# Side-chain swaps in a minibinder against a bacterial ferritin-like protein

The target is a ferritin-like domain-containing protein from bacteria.

Target sequence: MKAIEQELIATALPYWTAEATIVRRFFKSKPTREDHIFWLKAQLWKELHPVDGYFTGLQRELNSLVASFPEIDKTINRHEYHSLLQQLTQEFNHYVLMADVLEYLLGHPVSVADTFQLPQEKKLGDIRRNYATSGSAVDKAAVLVTEGGGARMFLEGRKLKGGRLERMIASAMEIVYQDEKNHYKEAAREAARAVRNKQDLARMKKAVHEVSLQRVYMRNEMFKEPLTNQEIESVVASHTPNRSDALKVDHG

Starting binder sequence: MTKITKENFPQDVQELYLYASDEFFKLKSMGGKEMAEKGGNVLKEVIAFLKAALKEVKESGEGDDYKEVLLENTIDNLELELEDNEEEMAEAAQ

Predicted complex (target, then binder):
């Protein structure tokens, strides 16, 4: 189990690195006010529309917690329930923090109309749904692993220095990083439990590669294409050449 | 310990991560504080090696952001694991 957990983390790590590199280059490029508005609108849409698996929509999660309230100290341990409330609160706070930055930039209250889903985010959603609905526990678990490393993007953002805008972004990214920093280990551990044999592991790694690559395209679009296509191809090639056939998926 | 080459940079870093992780968990699975300490020392040794490699990449002047981020993220992963191990040993001593 531990060896499988570590292999899944190692499979995802090149892609998580690419996501973080995108953010580092974006902030080094001295983005304009409009550049910040663009990524914040896209990020805020993402915070409001979590993908199935690890996160559900905030409304669905809240409804689930309300429905399970009578079960506290019966079928649900009160410490577990408290943990779920904390997790829900953290997810909502991530929205609050990003919305506050966007509101500062816009000069007026933020609403849903101030958010948008980018084309690469839509493609990511489609790929994740295909894996989540395939009927395979291995495929569902692979989606979880790809989200566990997102904290590294926020680690880059927390380093941002400058005026009030930069301080607000860095403060928000610090809080999100602290909330997310260990999720990659938890997700990989959960995913490792779904792997029963060598074929399951290969199937899971294929899904991790495909979903993680699409996450790189999504971040690249969000932050104004800091990576070239050649650089993204280099991330894919960081795996052995024998696996390149399994990674040839048209995301055009 | 595995060398990190220019031609195989991501793979060499990945192999070092897997080496450190496999040896750490192999030793921890044997049980007891002494094995947990030996496992932690493996992590520390690989972390120190990766930090030295990071210093070389930064001093090279090539400005390769991806290489720097890969090393930093790999180090962070191993440091988080080391912190968990130290907390577990401290709790077991109570």
């Amino acid at each position: 189990m531990k060896a499988i957990e570590q292999e899944l983390i190692a499979t995802a790590l090149p892609y998580w690195t690419a996501e973080a590199t995108i953010v580092r280059r974006f902030f080094k490029s001295k983005p304009t006010r409009e550049d910040h508005i663009f990524w914040l609108k896209a990020q805020l849409w993402k915070e409001l529309h979590p993908v199935d698996g690890y996160f559900t929509g905030l409304q669905r999660e809240l409804n689930s917690l309300v429905a399970s309230f009578p079960e506290i100290d019966k079928t649900i341990n009160r410490h577990e329930y408290h943990s779920l409330l904390q997790q829900l609160t953290q997810e909502f706070n991530h929205y609050v923090l990003m919305a506050d930055v966007l509101e500062y930039l816009l000069g007026h209250p933020v609403s849903v109309a101030d958010t948008f889903q980018l084309p690469q985010e839509k493609k990511l959603g489609d790929i994740r749904r295909n894996y989540a609905t395939s009927g395979s526990a291995v495929d569902k678990a692979a989606v979880l692993v790809t989200e566990g490393g997102g904290a590294r993007m926020f680690l880059e953002g927390r380093k941002l220095k400058g005026g009030r805008l930069e301080r607000m972004i860095a403060s928000a990214m610090e809080i999100v990083y602290q909330d997310e920093k260990n999720h990659y280990k938890e997700a990989a551990r959960e995913a490792a439990r779904a792997v029963r044999n060598k074929q399951d592991l290969a199937r899971m790694k294929k899904a991790v590669h495909e979903v993680s690559l699409q996450r790189v395209y999504m971040r690249n679009e969000m932050f104004k294409e800091p990576l070239t296509n050649q650089e993204i191809e280099s991330v894919v090639a960081s795996h052995t050449p024998n696996r390149s056939d399994a990674l040839k998926v048209d995301h055009g | 310990m595995t060398k990190i080459t220019k031609e195989n940079f991501p793979q060499d870093v990945q192999e070092l991560y897997l080496y450190a992780s496999d040896e750490f968990f192999k030793l921890k699975s044997m049980g007891g504080k002494e094995m947990a300490e030996k496992g932690g020392n493996v992590l520390k040794e690989v972390i120190a090696f990766l930090k030295a490699a990071l210093k070389e990449v930064k001093e090279s002047g090539e400005g390769d952001d991806y290489k720097e981020v890969l090393l930093e993220n790999t180090i962070d992963n191993l440091e988080l694991e080391l912190e968990d191990n130290e907390e577990e040993m401290a709790e077991a001593a109570q």

All structures and effects on binding described here are computed predictions, not laboratory measurements.

Round 1. The binder takes phenylalanine in place of Asp76, a helix 3 residue that grazes the target's Leu155. Predicted binding deteriorates sharply. The binder docks differently, and the ring finds no steady partner. The aspartate's faint contact does not explain so large a loss. The starting sequence remains the working design.

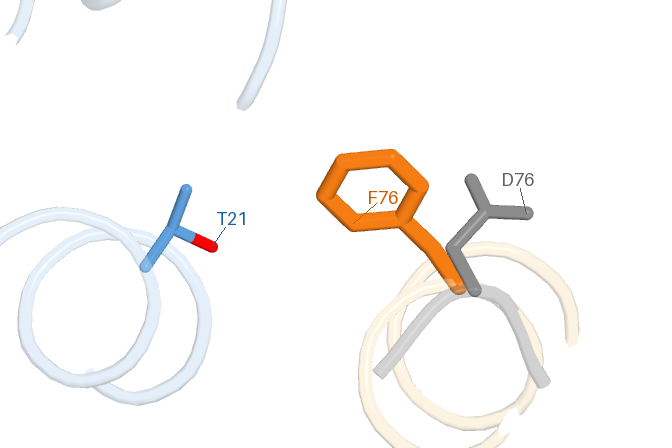
Phenylalanine (orange) in place of Asp76 (gray) near target Thr21 (blue), with the old binder overlaid on the new pose. Only one of the repeated predictions is pictured each time, with dashes for its possible hydrogen bonds; a bond that most other predictions lack is treated as absent in the text.

Round 2. Leucine goes in place of Gln14 on helix 1, where glutamine rests against target Ala10 and hydrogen-bonds to its backbone. Compared with the working design, this binder gains predicted affinity. Leucine settles against target Leu13 and Pro14, a nonpolar patch that probably suits its hydrocarbon side chain. The swap is carried forward.

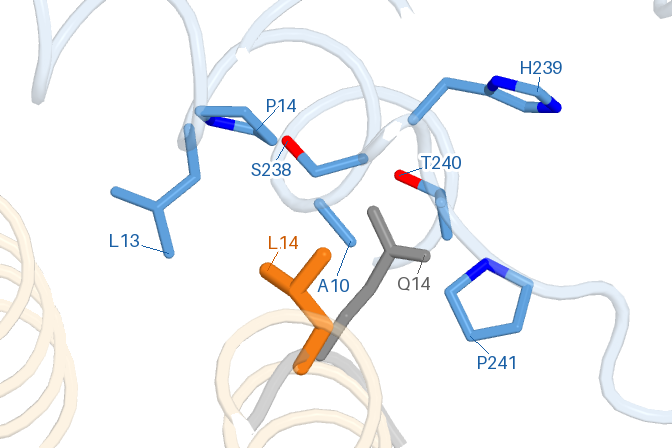
Leucine in place of Gln14, with target Ala10, Leu13 and Pro14.

Round 3. Aspartate goes in place of Glu59, a helix 2 residue with no lasting target contact. The modelled interaction is neither stronger nor weaker. Aspartate also lies clear of the target, so the shorter side chain presumably matters little. The working design keeps Glu59.

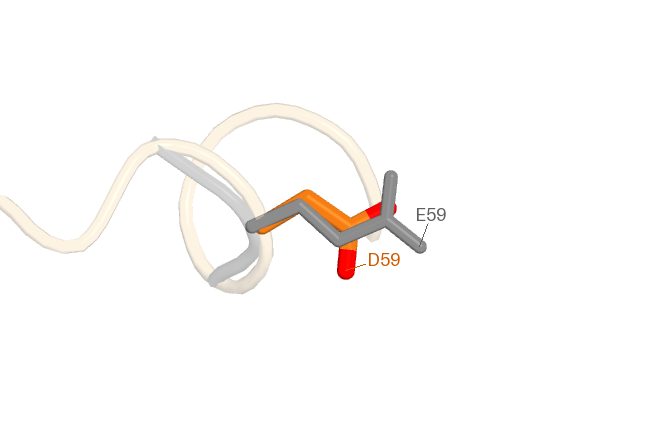
Aspartate in place of Glu59, with no target residue near enough to show.

Round 4. Helix 3 receives asparagine in place of Tyr66 and histidine in place of Asn77. The tyrosine lies against target Thr17, Ala18 and Val235 and hydrogen-bonds to the Pro14 backbone; Asn77 hydrogen-bonds to target Arg152 and Tyr184. Following these swaps, predicted binding is greatly reduced. Asn66 hydrogen-bonds to target Thr21, and His77 touches target Ile9 and Tyr184. Losing the tyrosine's broad packing is a plausible cause, but neither swap is tested alone. Both are dropped.

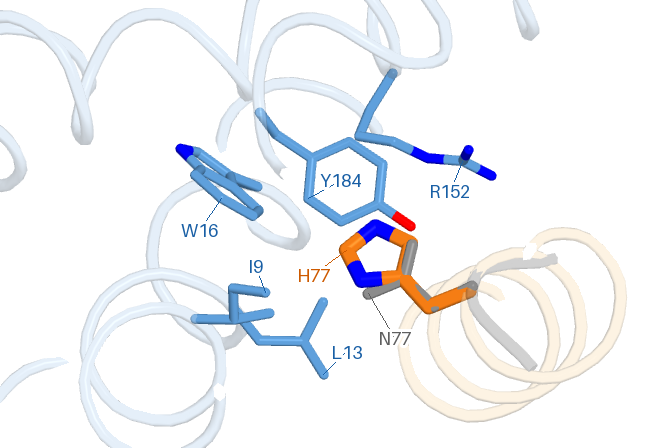
Histidine in place of Asn77, with target Ile9, Arg152 and Tyr184.

Round 5. Histidine goes in place of Val69, which nestles from helix 3 against target Thr17, Ala20 and Arg24. Computed affinity is far lower than the working design's. Histidine hydrogen-bonds to target Thr21 and Arg24, but the binder's Asp65 and Glu68 lose salt bridges to target Lys28 and Arg24, and its Leu70 leaves target Leu13. The ring seems too bulky to fit without disturbing its neighbours. Valine stays.

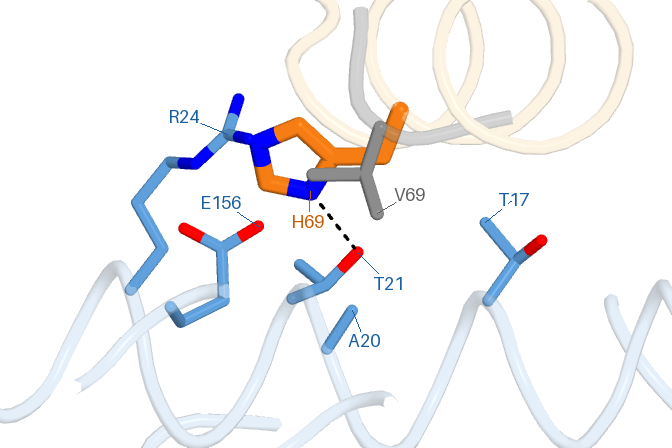
Histidine in place of Val69, with target Thr17, Ala20, Thr21 and Arg24.

Round 6. The binder takes valine in place of Pro10, which touches target Ser238 from helix 1, and leucine in place of Asn77, the hydrogen-bond partner of target Arg152 and Tyr184. Its predicted grip tightens. Valine keeps the Ser238 contact, while Leu77 lies against target Leu13 and Tyr184. Added nonpolar packing may outweigh the lost hydrogen bonds, though either swap could be responsible. Both enter the working design.

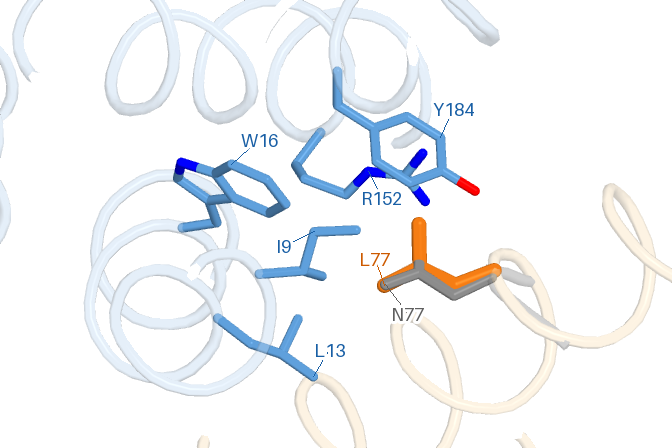
Leucine in place of Asn77, with target Leu13, Arg152 and Tyr184.

Round 7. Leucine goes in place of Phe25 on helix 1, and glutamine in place of Glu72 on helix 3. The phenylalanine leans on target Lys2 and Gln6; the glutamate forms salt bridges with target Arg24 and Lys159, close to the like-charged Glu156. Predicted binding holds steady. Leu25 only brushes target Ala3 and Gln6, as Gln72 does target Lys159. Relief from charge repulsion may offset the lost contacts. Neither swap is kept.

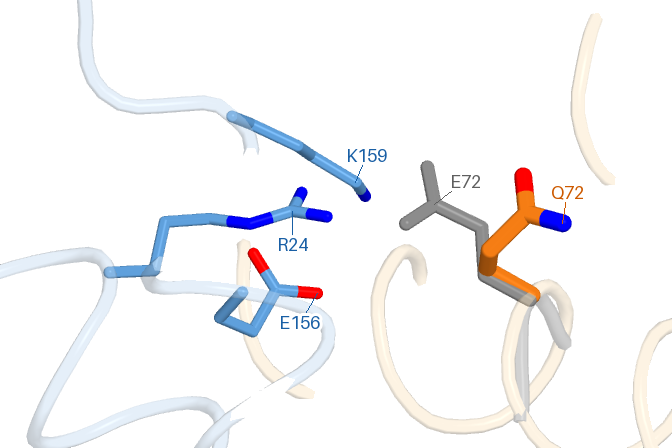
Glutamine in place of Glu72, with target Arg24, Glu156 and Lys159.

Round 8. Histidine goes in place of Glu68, a helix 3 salt-bridge partner of target Arg24. Compared with the working design, the variant shows essentially no change in predicted affinity. Histidine scarcely reaches that arginine, but the binder's Asp65 regains a bridge to target Lys28, perhaps compensating. Glu68 is retained.

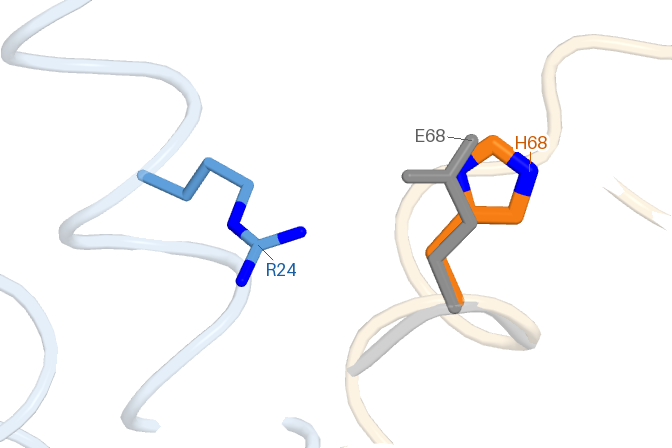
Histidine in place of Glu68, with target Arg24.

Round 9. Helix 1 receives lysine in place of Glu15, which has no steady partner on the target. The modelled interaction is about as strong as before. Lysine reaches target Pro241, apparently too modest a contact to matter, and the swap is set aside.

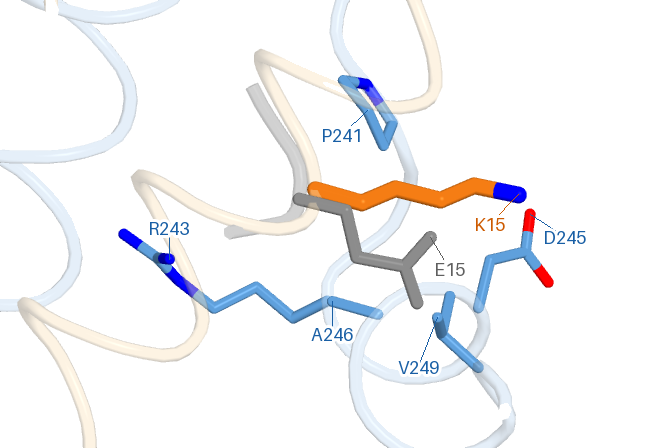
Lysine in place of Glu15, with target Pro241, Arg243 and Asp245.

Round 10. Tyrosine goes in place of Leu14, which now covers target Ala10, Leu13 and Pro14. After the swap, predicted binding is reduced. Tyrosine keeps only the Ala10 contact, and the binder's Asn73 loses a hydrogen bond to target Thr17. The large, flat ring probably fits this patch less closely. Leucine stays.

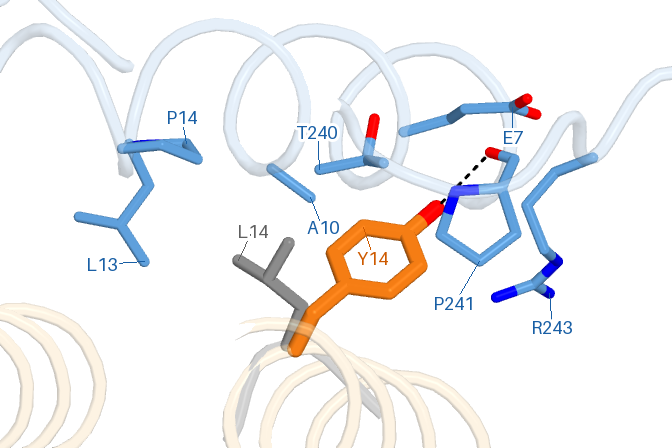
Tyrosine in place of Leu14, with target Ala10, Leu13 and Pro14.

Round 11. Isoleucine goes in place of Leu70, which meets target Leu13 and Thr17 from helix 3. Computed affinity is similar to the working design's. Isoleucine touches only Thr17, suggesting that this position tolerates some change in hydrocarbon shape. The swap is not adopted.

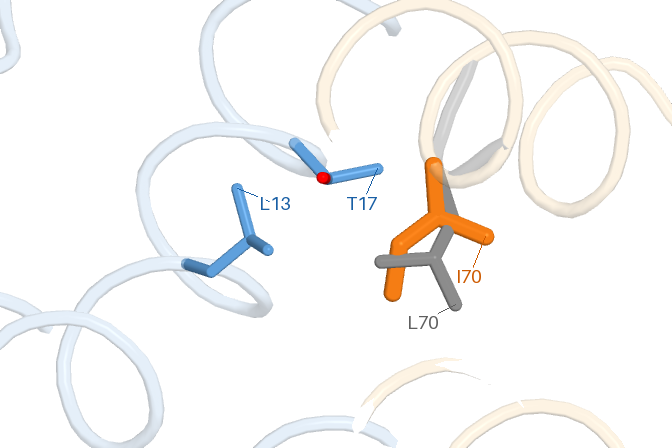
Isoleucine in place of Leu70, with target Leu13 and Thr17.

Round 12. The binder takes phenylalanine in place of Tyr66, whose hydroxyl bonds to the backbone of target Pro14. Its predicted grip stays much as it was. The hydrogen bond is gone, but the ring still covers target Thr17, Ala18 and Val235. The ring therefore seems more important than the hydroxyl, consistent with round 4. The working design keeps tyrosine.

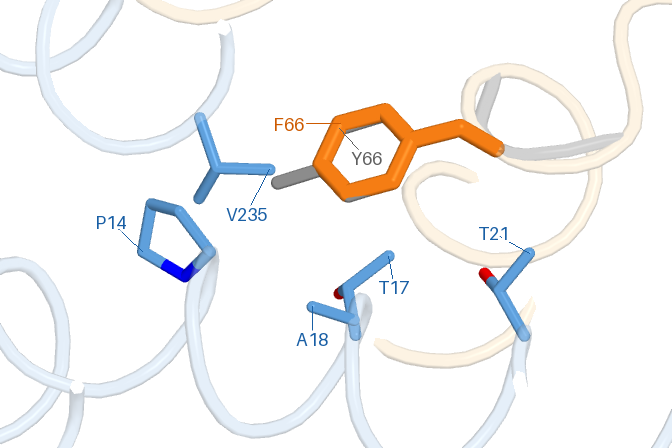
Phenylalanine in place of Tyr66, with target Pro14, Thr17, Ala18 and Val235.

Round 13. Tyrosine goes in place of Glu15, which lacks a steady contact, and methionine in place of Leu80, which rests on target Lys181 from helix 3. Predicted binding holds level. Tyr15 spreads over target Pro241, Asp245, Ala246 and Val249, and Met80 touches target Lys181 and Tyr184, while the binder's Val69 loses target Ala20. Added contacts evidently need not raise predicted affinity. Neither swap is carried forward.

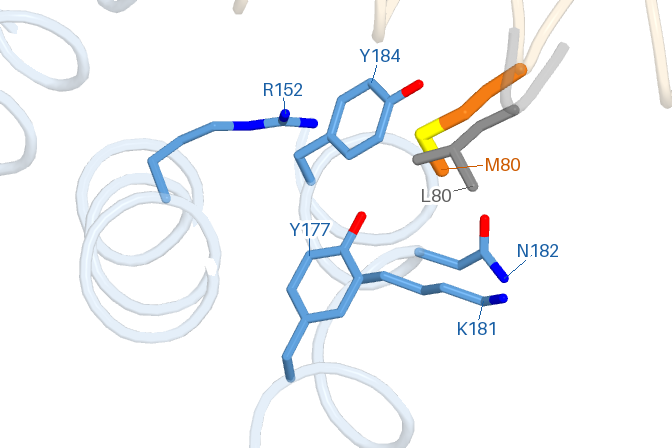
Methionine in place of Leu80, with target Lys181 and Tyr184.

Round 14. Helix 1 receives asparagine in place of Gln11, which skims target Ser238, His239 and Thr240, and aspartate in place of the unengaged Glu15. Against the working design, the variant shows a large loss of predicted affinity. The binder adopts another pose, with Asn11 hydrogen-bonded to target Glu5 and Asp15 paired with target Lys185. The original light contacts do not explain this shift. Both swaps are discarded.

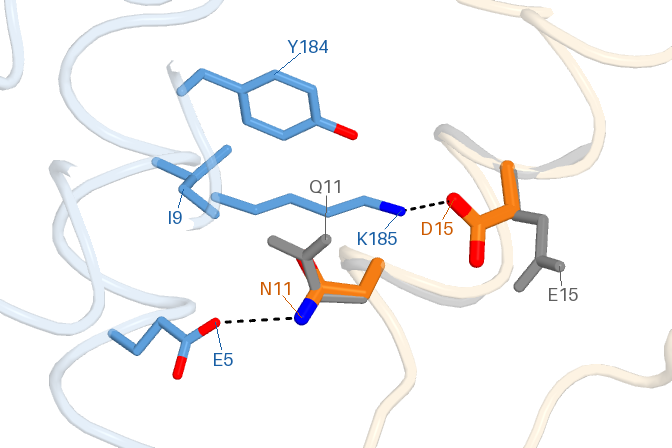
Asparagine in place of Gln11 and aspartate in place of Glu15 near target Glu5 and Lys185, with the old binder overlaid on the new pose.

Round 15. Glutamine goes in place of Leu14, which covers target Ala10, Leu13 and Pro14, and alanine in place of Asn73, a helix 3 residue that hydrogen-bonds to target Thr17 and touches Arg152. The modelled interaction is neither clearly stronger nor weaker. Gln14 bonds to the target's Ala10 backbone and meets its Pro14 and Pro241, while Ala73 makes only glancing contacts. Leucine's advantage in round 2 may thus depend on the surrounding sequence. Neither swap is kept.

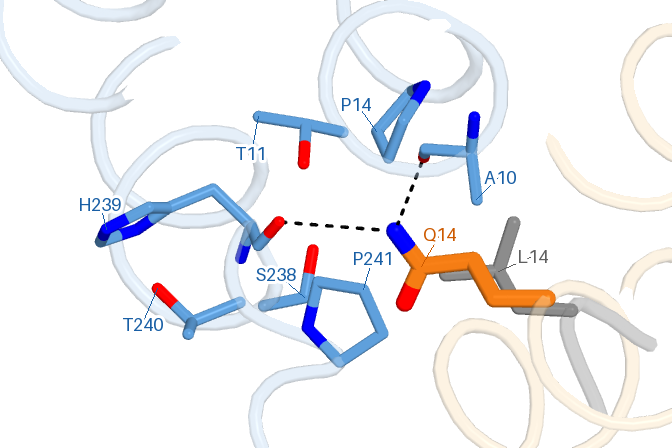
Glutamine in place of Leu14, with target Ala10, Pro14 and Pro241.

The best design overall is the working design from round 6, with valine in place of Pro10, leucine in place of Gln14 and leucine in place of Asn77. It ranks far above the start in predicted binding, and its interface is modelled with confidence.

Final binder sequence: MTKITKENFVQDVLELYLYASDEFFKLKSMGGKEMAEKGGNVLKEVIAFLKAALKEVKESGEGDDYKEVLLENTIDLLELELEDNEEEMAEAAQ

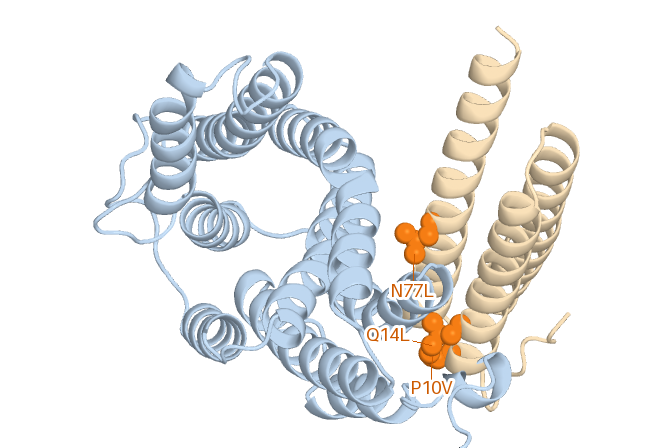
The final complex, with the target pale blue, the binder pale orange and side chains that differ from the start as orange spheres.

The predictions favor a binder whose helices 1 and 3 press nonpolar side chains against the target helix bearing Ala10, Leu13, Pro14 and Thr17. On the binder, that means leucine at 14 and 77 alongside valine at 10, an aromatic ring at 66, compact valine at 69, and leucine or isoleucine at 70. Acidic binder residues at 65, 68, 72, 81 and 84 meet the target's arginines and lysines, although variants lacking the charge at 68 or 72 fare about as well. Binder Asp76, which in the final model engages target Arg152 and Tyr177, appears worth keeping.

The predictions disfavor tyrosine at binder position 14, histidine at 69 and phenylalanine at 76, as well as asparagine at 66 combined with histidine at 77, and shortening the side chains at 11 and 15 together.